# Antibody swaps against a DUF4279 domain

The target was a DUF4279 domain-containing protein from Actinomycetota, possibly just one domain of it. The site combined strands and acidic loops with a short helical stretch.

Target sequence: MFDPGEIDSGRPWAQASLRIASEIMSAEAISDLLGLKPSNQRTSDGDPPFVVWMLESGLAPSAAVEDHLYILMERLNTAGPALSRLCETSTVEIWLSLSAGDRHRSAVLSHRVLGELGRLGIDLVLDAYPSGKH

Starting antibody Fv: VH: QVQLKQSGPGLVQPGGSLSITCTVSGFSLTDNSIHWVRQSPGKGLEWLGVINSYGSTHYNTPFTSRLSINKDNSKSQVFFKMNSLQSNDTAIYYCARGHFGLKQPLYYWGQGTLVTVSA VL: DIQMTQSPVILSVSPGERVSFSCRASQSVSRFLHWYQQRTNGSPRLLIKYGSYPVSGIPSRFSGSGSGTDFTLSINSVESEDIADYYCQQSYLHTYTFGAGTKLELK

Computed backbone of the complex, before any changes:
């Protein structure tokens, strides 16, 4: 699980993942439906249990925001029907975690990526960290 | 065993502030969201807002200017504060557990806190 | 906001009868619709999640159906302990909304 405190060097960083939370499906069932192996999964101990299934972009934190998102879209290229089924009772999101580091910075979220998220019915969660201020 | 225990009832003057503490046990605030819902004869059940497991908040639009939700994960407490109360804010206020803060139902509810705003 | 319309306002039935509660959303909520029971002086209690999935510990006489905009809660044989108010609630958007409720009473 990503912890921004472990990378707080004052430099910009980004991390992106597909996140699926379900109170209906097991992690194995999600993997089978998508045809993908998760980077991380867990099932809560509580009643009722829920599953969190995550697939990270796999790129270094120094990679550009748009590259993180692009690689995830490529991995999901043929998963549209499976994602539509998951969205019926699961929360399906792209999590973009980022920090600008010590300086003001901009990143581009391309209309192609935003259009694909809209077509798939998937929300983008912008998880901004203010670390590295001077 | 899951429990949400709310601080006791309040009498608030018009224009005053309301504070309710929801103390939870049997689950972690780092894995679960806490929602706030009120119930009144005029409006029924009305969702007010949520604090998610990561500490981010979302408030129902009519309340954004006067509602603040905060938490202390280590004390297992969620703090609800609402300002500028008027008589139509008289209601029973509930905290309720959602899971990871995402599209999930409200599995467990506190006992409710009756708040009366005297005329 | 998504408006949740429940009908009827009051259901009066005899013990043992089948009863159905209706909930309509102003736009599709997919299956993100949940049903709650609230007895007098009690807090709401989750009965059915995601349109049709009973939660653990709920009597088997309760069932739910529907998706999209039209949802139904059913009790196949009403018992005296079922006297309560029943609410539907959508979670499709991150701003939750509830129906106005249906009161179940026995004749």
């Amino acid at each position: 699980m990503f912890d921004p405190g472990e990378i707080d060097s004052g430099r910009p960083w980004a991390q992106a993942s597909l996140r699926i939370a379900s109170e209906i499906m097991s992690a194995e069932a999600i993997s089978d439906l998508l045809g993908l192996k998760p980077s991380n999964q867990r099932t809560s101990d509580g009643d009722p249990p829920f599953v969190v299934w995550m697939l990270e972009s796999g790129l270094a934190p120094s990679a550009a925001v748009e590259d993180h998102l692009y690689i995830l879209m490529e991995r999901l290229n043929t998963a549209g029907p499976a994602l539509s089924r998951l969205c019926e009772t699961s929360t399906v999101e792209i999590w973009l975690s980022l920090s600008a580091g010590d300086r003001h910075r901009s990143a581009v979220l391309s209309h192609r990526v935003l259009g694909e998220l809209g077509r798939l019915g998937i929300d983008l969660v912008l998880d901004a960290y203010p670390s590295g201020k001077h | 065993q899951v429990q949400l225990k709310q601080s006791g009832p309040g009498l608030v003057q018009p224009g005053g502030s309301l504070s309710i503490t929801c103390t939870v046990s049997g689950f972690s605030l780092t894995d679960n969201s806490i929602h706030w819902v009120r119930q009144s004869p005029g409006k029924g059940l009305e969702w007010l807002g949520v604090i998610n497991s990561y500490g981010s908040t979302h408030y129902n639009t009519p309340f954004t200017s006067r509602l603040s939700i905060n938490k202390d994960n280590s004390k297992s407490q969620v703090f609800f504060k609402m300002n500028s109360l008027q008589s139509n804010d008289t209601a029973i206020y509930y905290c309720a557990r959602g899971h990871f803060g995402l599209k999930q139902p409200l599995y467990y509810w506190g006992q409710g806190t009756l708040v009366t705003v005297s005329a | 906001d998504i408006q949740m319309t429940q009908s009827p306002v009051i259901l009066s039935v005899s013990p043992g009868e089948r009863v159905s509660f209706s909930c309509r959303a102003s736009q599709s909520v997919s299956r993100f619709l949940h049903w709650y029971q609230q007895r007098t002086n009690g807090s709401p209690r989750l009965l059915i999640k995601y349109g049709s999935y009973p939660v653990s510990g709920i009597p088997s006489r309760f069932s739910g159906s529907g998706s999209g905009t039209d949802f139904t809660l059913s009790i196949n044989s009403v018992e005296s302990e079922d006297i309560a108010d029943y609410y539907c609630q959508q979670s499709y958007l991150h701003t939750y909304t509830f129906g106005a409720g249906t009161k179940l009473e026995l004749k």

Numbering is sequential along each chain. H: and L: mark the antibody's heavy and light chains, and unprefixed residues belong to the target. All structures and binding effects here came from computation, with nothing measured.

In the starting model, CDR-H3 lay against Glu23, Pro48 and Phe50, CDR-L1 covered Cys87 through Ser90, and CDR-L2 reached Glu23, Ile24 and Thr89. Each design was built on and compared with the best so far, called the template.

## 1. H:Ser33 to Asn and H:Tyr107 to Asp

This design scored far below the template and had no reliable pose. H:Ser33, in CDR-H1, had made no steady contact, whereas H:Tyr107, in CDR-H3, had hydrogen-bonded to Glu23 and rested against Pro48. A carboxylate beside Glu23 was plausibly repulsive, though neither swap was tested alone.

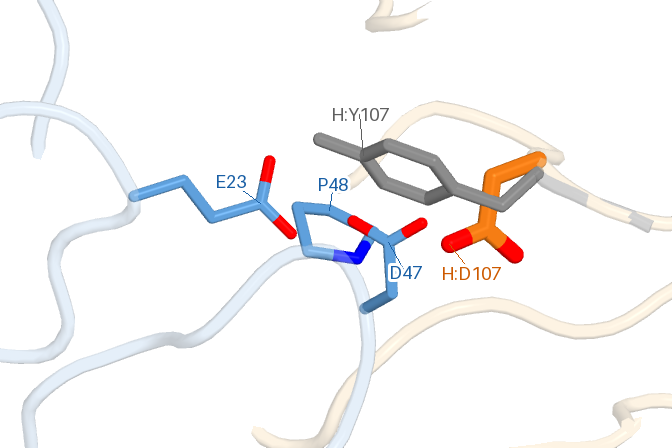
H:Tyr107 to Asp overlaid on the earlier pose near Glu23, Asp47 and Pro48, with the old side chain gray, the new one orange and target residues blue. Here and below, any dashes link polar atoms that lie close in one sampled model; only those that persist from model to model count as bonds in the text.

## 2. H:Tyr108 to Trp

The swap was expected to hurt. This CDR-H3 tyrosine had only grazed Asp47, and tryptophan hydrogen-bonded to that residue's backbone. However, H:Gln104 lost its packing with Glu23 and L:Tyr50 with Ile24, suggesting that the larger ring disturbed the fit elsewhere.

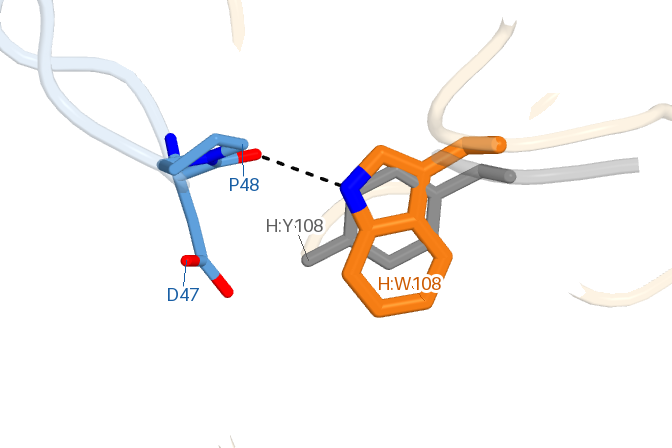
H:Tyr108 to Trp beside Asp47 and Pro48.

## 3. H:Tyr108 to Asn and L:Tyr53 to Asn

The pair came out far behind in the prediction, with an uncertain placement. Small polar amides replaced both the ring near Asp47 and the CDR-L2 ring lying against Ile24. Either loss could have been responsible.

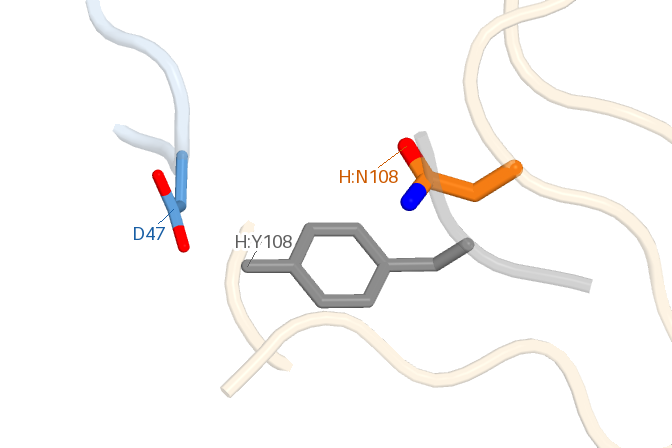
H:Tyr108 to Asn near Asp47.

## 4. H:Tyr108 to Leu

Leucine scored far below the template, again without a dependable pose. The tyrosine's faint contact with Asp47 did not explain so large a drop. Since tryptophan had also fared worse, tyrosine's particular shape may have supported the loop.

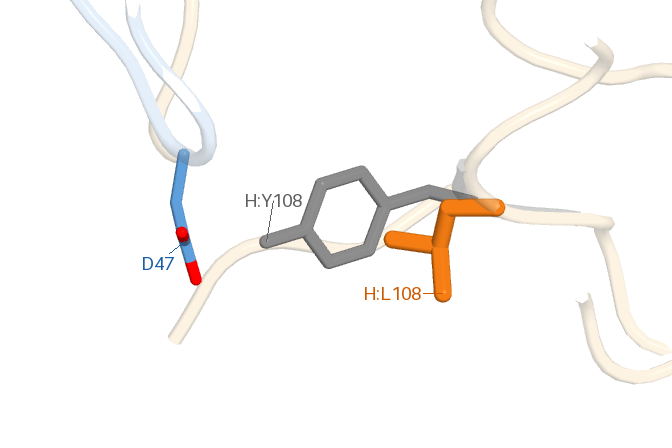
H:Tyr108 to Leu near Asp47.

## 5. H:Leu102 to Ile

The prediction was essentially unchanged, and the template stayed. Both residues hydrogen-bonded to Thr91 through their backbone, a CDR-H3 contact that apparently tolerated different side-chain branching.

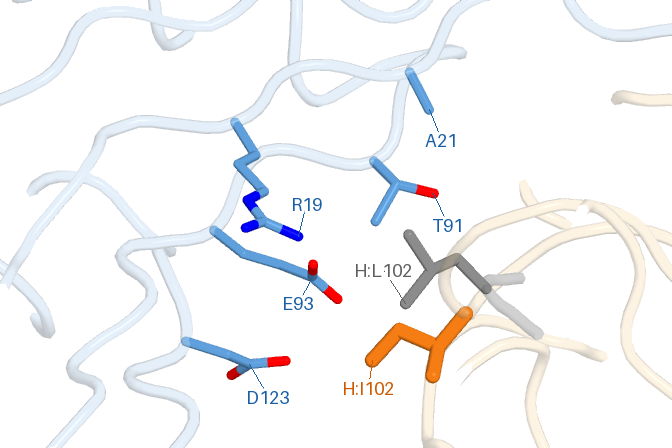
H:Leu102 to Ile among Arg19, Ala21, Thr91, Glu93 and Asp123.

## 6. H:Phe100 to Lys and L:Tyr53 to Arg

Together these swaps were expected to hurt badly, and no convincing pose emerged. H:Phe100, in CDR-H3, had lain against Arg19 and Phe50, and L:Tyr53 against Ile24. Positive charges probably suited those neighbors poorly, but the two effects could not be separated.

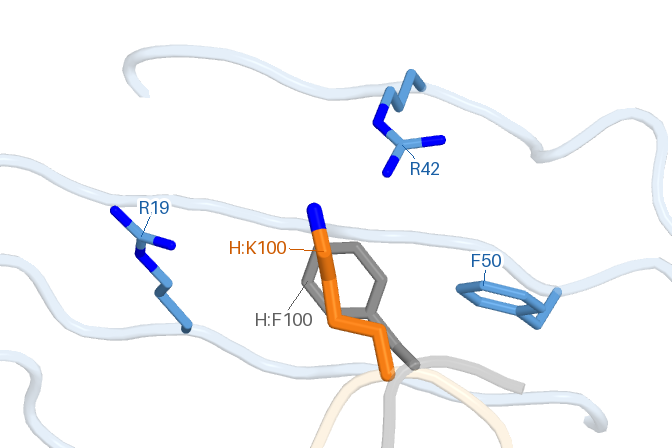
H:Phe100 to Lys near Arg19, Arg42 and Phe50.

## 7. H:His99 to Asn

This design came out ahead in the prediction and became the template. Asparagine kept the histidine's hydrogen bond to Glu23 and its packing with Glu23 and Phe50, while exchanging packing against Pro48 for a hydrogen bond to its backbone. The compact amide may have fitted this CDR-H3 position better.

Elsewhere, H:Phe100 shifted from Arg19 to Ala21, and L:Arg31 formed a backbone-to-backbone hydrogen bond with Glu88. The H:Asp31 salt bridge to Arg42 and the H:Leu102 bond to Thr91 disappeared.

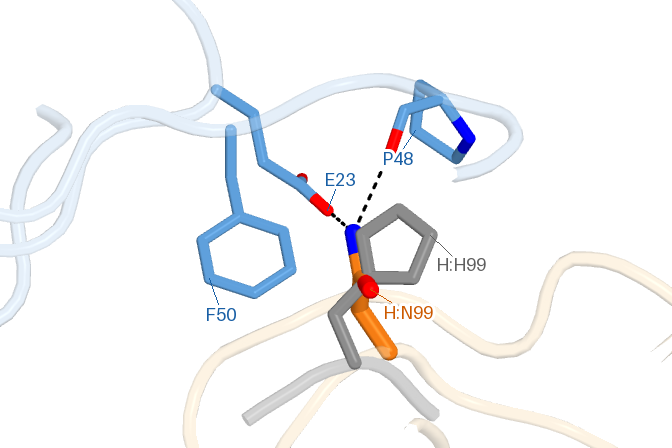
H:His99 to Asn beside Glu23, Pro48 and Phe50.

## 8. L:Tyr50 to Thr

Threonine scored far below the template and left the pose unresolved. This CDR-L2 tyrosine had hydrogen-bonded to Glu23 while lying against Glu23, Ile24 and Thr89. Threonine also has a hydroxyl, but presumably lacked the reach and surface to span them.

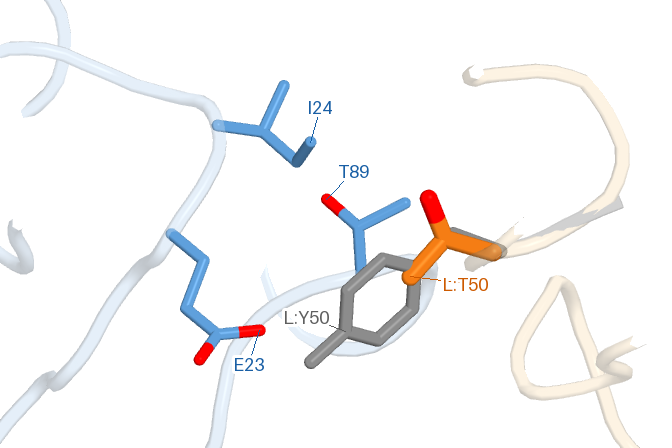
L:Tyr50 to Thr overlaid on the earlier pose near Glu23, Ile24 and Thr89.

## 9. H:Tyr107 to Lys and L:Tyr50 to Leu

The combination came out behind in the prediction. Lysine left Glu23 and Pro48 for a salt bridge with Asp47, and leucine retained only the Thr89 contact. L:Arg31 also lost a salt bridge to Glu88, and L:His94 a hydrogen bond to Asp123. The new contacts apparently could not offset these losses, which included both tyrosine bonds to Glu23.

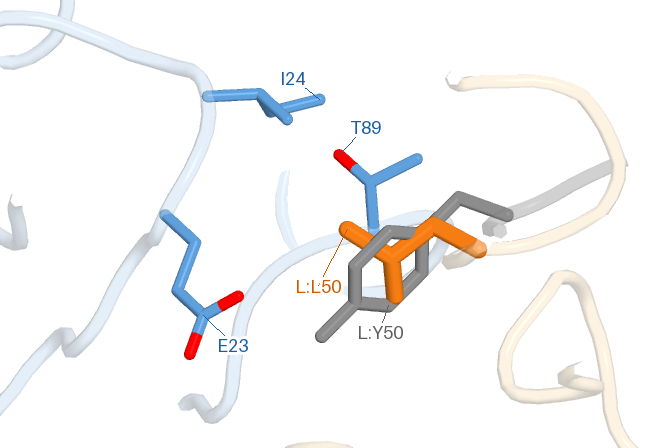
L:Tyr50 to Leu near Glu23, Ile24 and Thr89.

## 10. H:Gly101 to Glu and L:Phe32 to Lys

These swaps were expected to help, and both were carried forward. In CDR-L1, phenylalanine had rested against Cys87, Glu88 and Thr89. Lysine stayed against Glu88 and hydrogen-bonded to the backbone of Cys87 and Ser90, where carbonyl oxygens would suit its amine. In CDR-H3, glutamate brushed Arg19, Thr91 and Glu93, where glycine had made no steady contact.

New salt bridges joined H:Lys103 to Asp123 and L:Lys49 to Glu23, and H:Gln104 hydrogen-bonded to Glu23, although H:Asn99 stopped packing there. Neither swap could be credited alone.

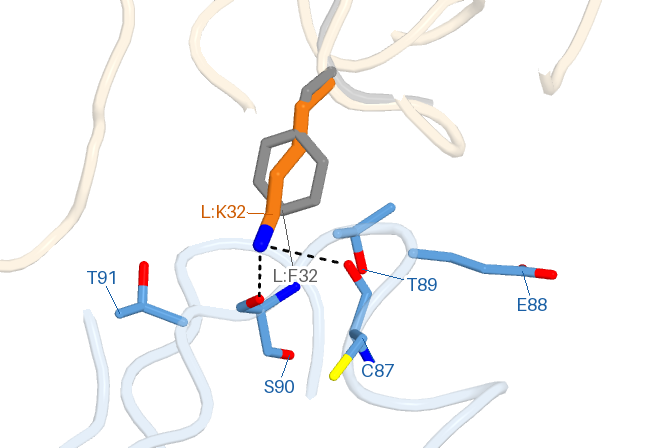
L:Phe32 to Lys beside Cys87, Glu88, Thr89, Ser90 and Thr91.

## 11. H:Asn99 to Val

Valine scored level with the template and was not kept. In this template the asparagine only skimmed Phe50, while valine settled against Pro48 and Phe50, and the H:Asp31 bridge to Arg42 returned. The position seemed to accept a small nonpolar side chain equally well.

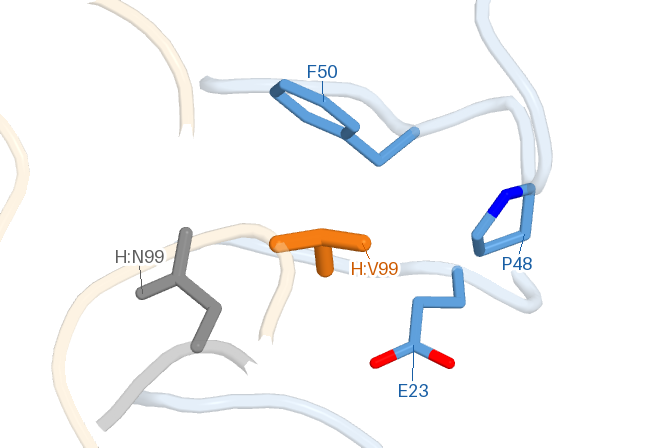
H:Asn99 to Val near Glu23, Pro48 and Phe50.

## 12. H:Lys103 to Gly

The swap was expected to make little difference, so lysine remained. Glycine gave up the CDR-H3 salt bridge to Asp123 and scarcely reached Thr91, and H:Gln104 lost its bond to Glu23. New contacts from H:Tyr54 to Trp95 and H:Asn99 to Pro48 may have compensated.

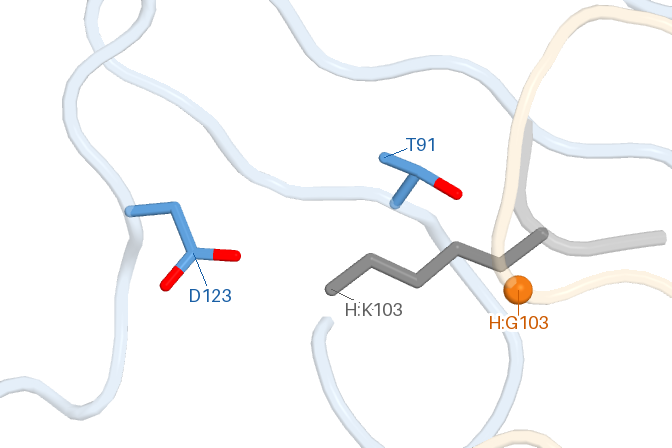
H:Lys103 to Gly near Thr91 and Asp123.

## 13. H:Gln104 to Met and L:Arg31 to Ser

This design came out about even in the prediction and was set aside. Methionine traded the CDR-H3 hydrogen bond to Glu23 for packing with Glu23, Pro48 and Phe50. In CDR-L1, serine replaced arginine's packing against Glu88 and Thr89 with hydrogen bonds and packing centered on Glu88, which L:Ser30 and L:Ser67 also engaged. Gains and losses may simply have balanced.

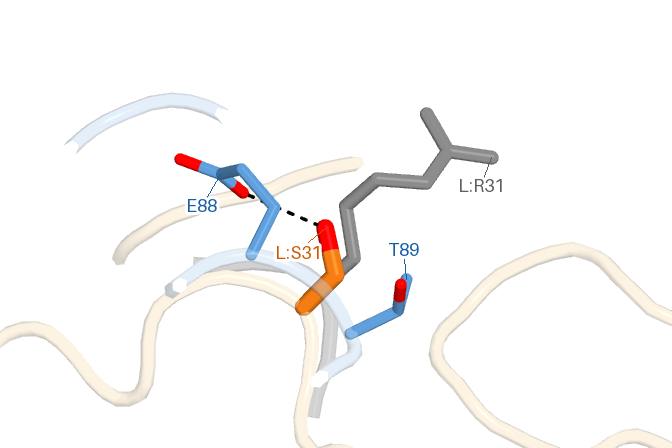
L:Arg31 to Ser beside Glu88 and Thr89.

## 14. H:Leu102 to Met and L:Ser30 to Lys

The pair scored above the template and replaced it. Leucine had been lying against Ala21 and Phe50, yet methionine made no steady contact. In CDR-L1, serine had hardly reached Cys87 and Glu88, whereas lysine rested against Glu88, and framework L:Ser67 gained a hydrogen bond to it. Positive charge near that glutamate was a plausible benefit, though the lysine was not tested alone.

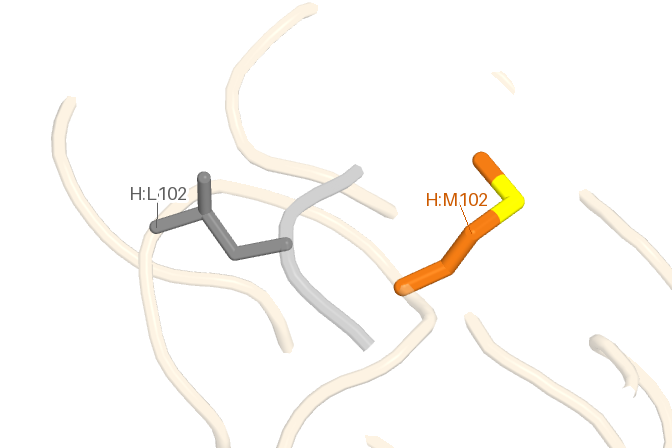
H:Leu102 to Met, with the old binder overlaid on the new pose and no target residue near enough to draw.

## 15. H:Met102 to Leu and H:Pro105 to Lys

These CDR-H3 swaps scored on a par with the template and were not adopted. Where methionine had made no steady contact, leucine lay against Ala21, Ser22, Glu23 and Phe50 and bonded through its backbone to Thr91. Lysine turned proline's glancing contact with Glu23 into a salt bridge. Meanwhile H:Lys103 switched from Asp123 to Glu93, and H:Gln104 and H:Tyr107 lost packing with Glu23, perhaps cancelling the gains.

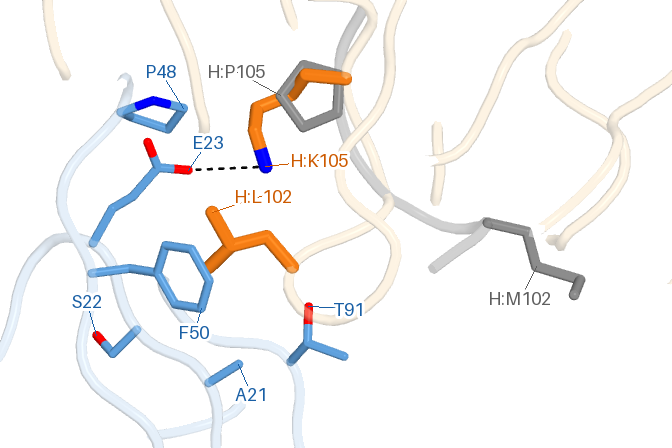
H:Met102 to Leu and H:Pro105 to Lys near Ala21, Ser22, Glu23, Pro48, Phe50 and Thr91, with the old binder overlaid on the new pose.

## What the predictions favored

Design 14 was the best overall, scoring far above the start with a confidently modelled interface. It carried H:Asn99, H:Glu101, H:Met102, L:Lys30 and L:Lys32.

Final antibody Fv: VH: QVQLKQSGPGLVQPGGSLSITCTVSGFSLTDNSIHWVRQSPGKGLEWLGVINSYGSTHYNTPFTSRLSINKDNSKSQVFFKMNSLQSNDTAIYYCARGNFEMKQPLYYWGQGTLVTVSA VL: DIQMTQSPVILSVSPGERVSFSCRASQSVKRKLHWYQQRTNGSPRLLIKYGSYPVSGIPSRFSGSGSGTDFTLSINSVESEDIADYYCQQSYLHTYTFGAGTKLELK

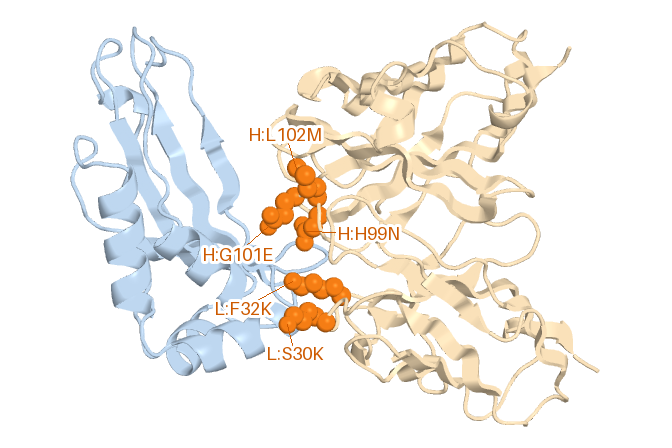
The final complex, with the target pale blue, the binder pale orange and side chains differing from the start as orange spheres.

The predictions favored hydrogen-bond donors around Glu23, supplied by L:Tyr50, H:Tyr107 and H:Asn99, and aromatic rings against Ile24, Pro48 and Phe50, supplied by L:Tyr53, H:Tyr107 and H:Phe100. Tyrosine was preferred at H:108, where it ultimately hydrogen-bonded to Asp47, and a compact side chain at H:99. Lysines at L:30 and L:32 suited the stretch from Cys87 to Ser90, and H:Glu101 ended up in a salt bridge with Arg19, although all three arrived in paired swaps.

Positions H:102 to H:105 appeared tolerant, and extra contacts there brought no clear predicted gain. The swaps to avoid were those that removed the interface aromatics. Every such design came out behind except the one placing lysine at L:32, and the evidence was most direct for L:Tyr50 and H:Tyr108, each of which was swapped alone.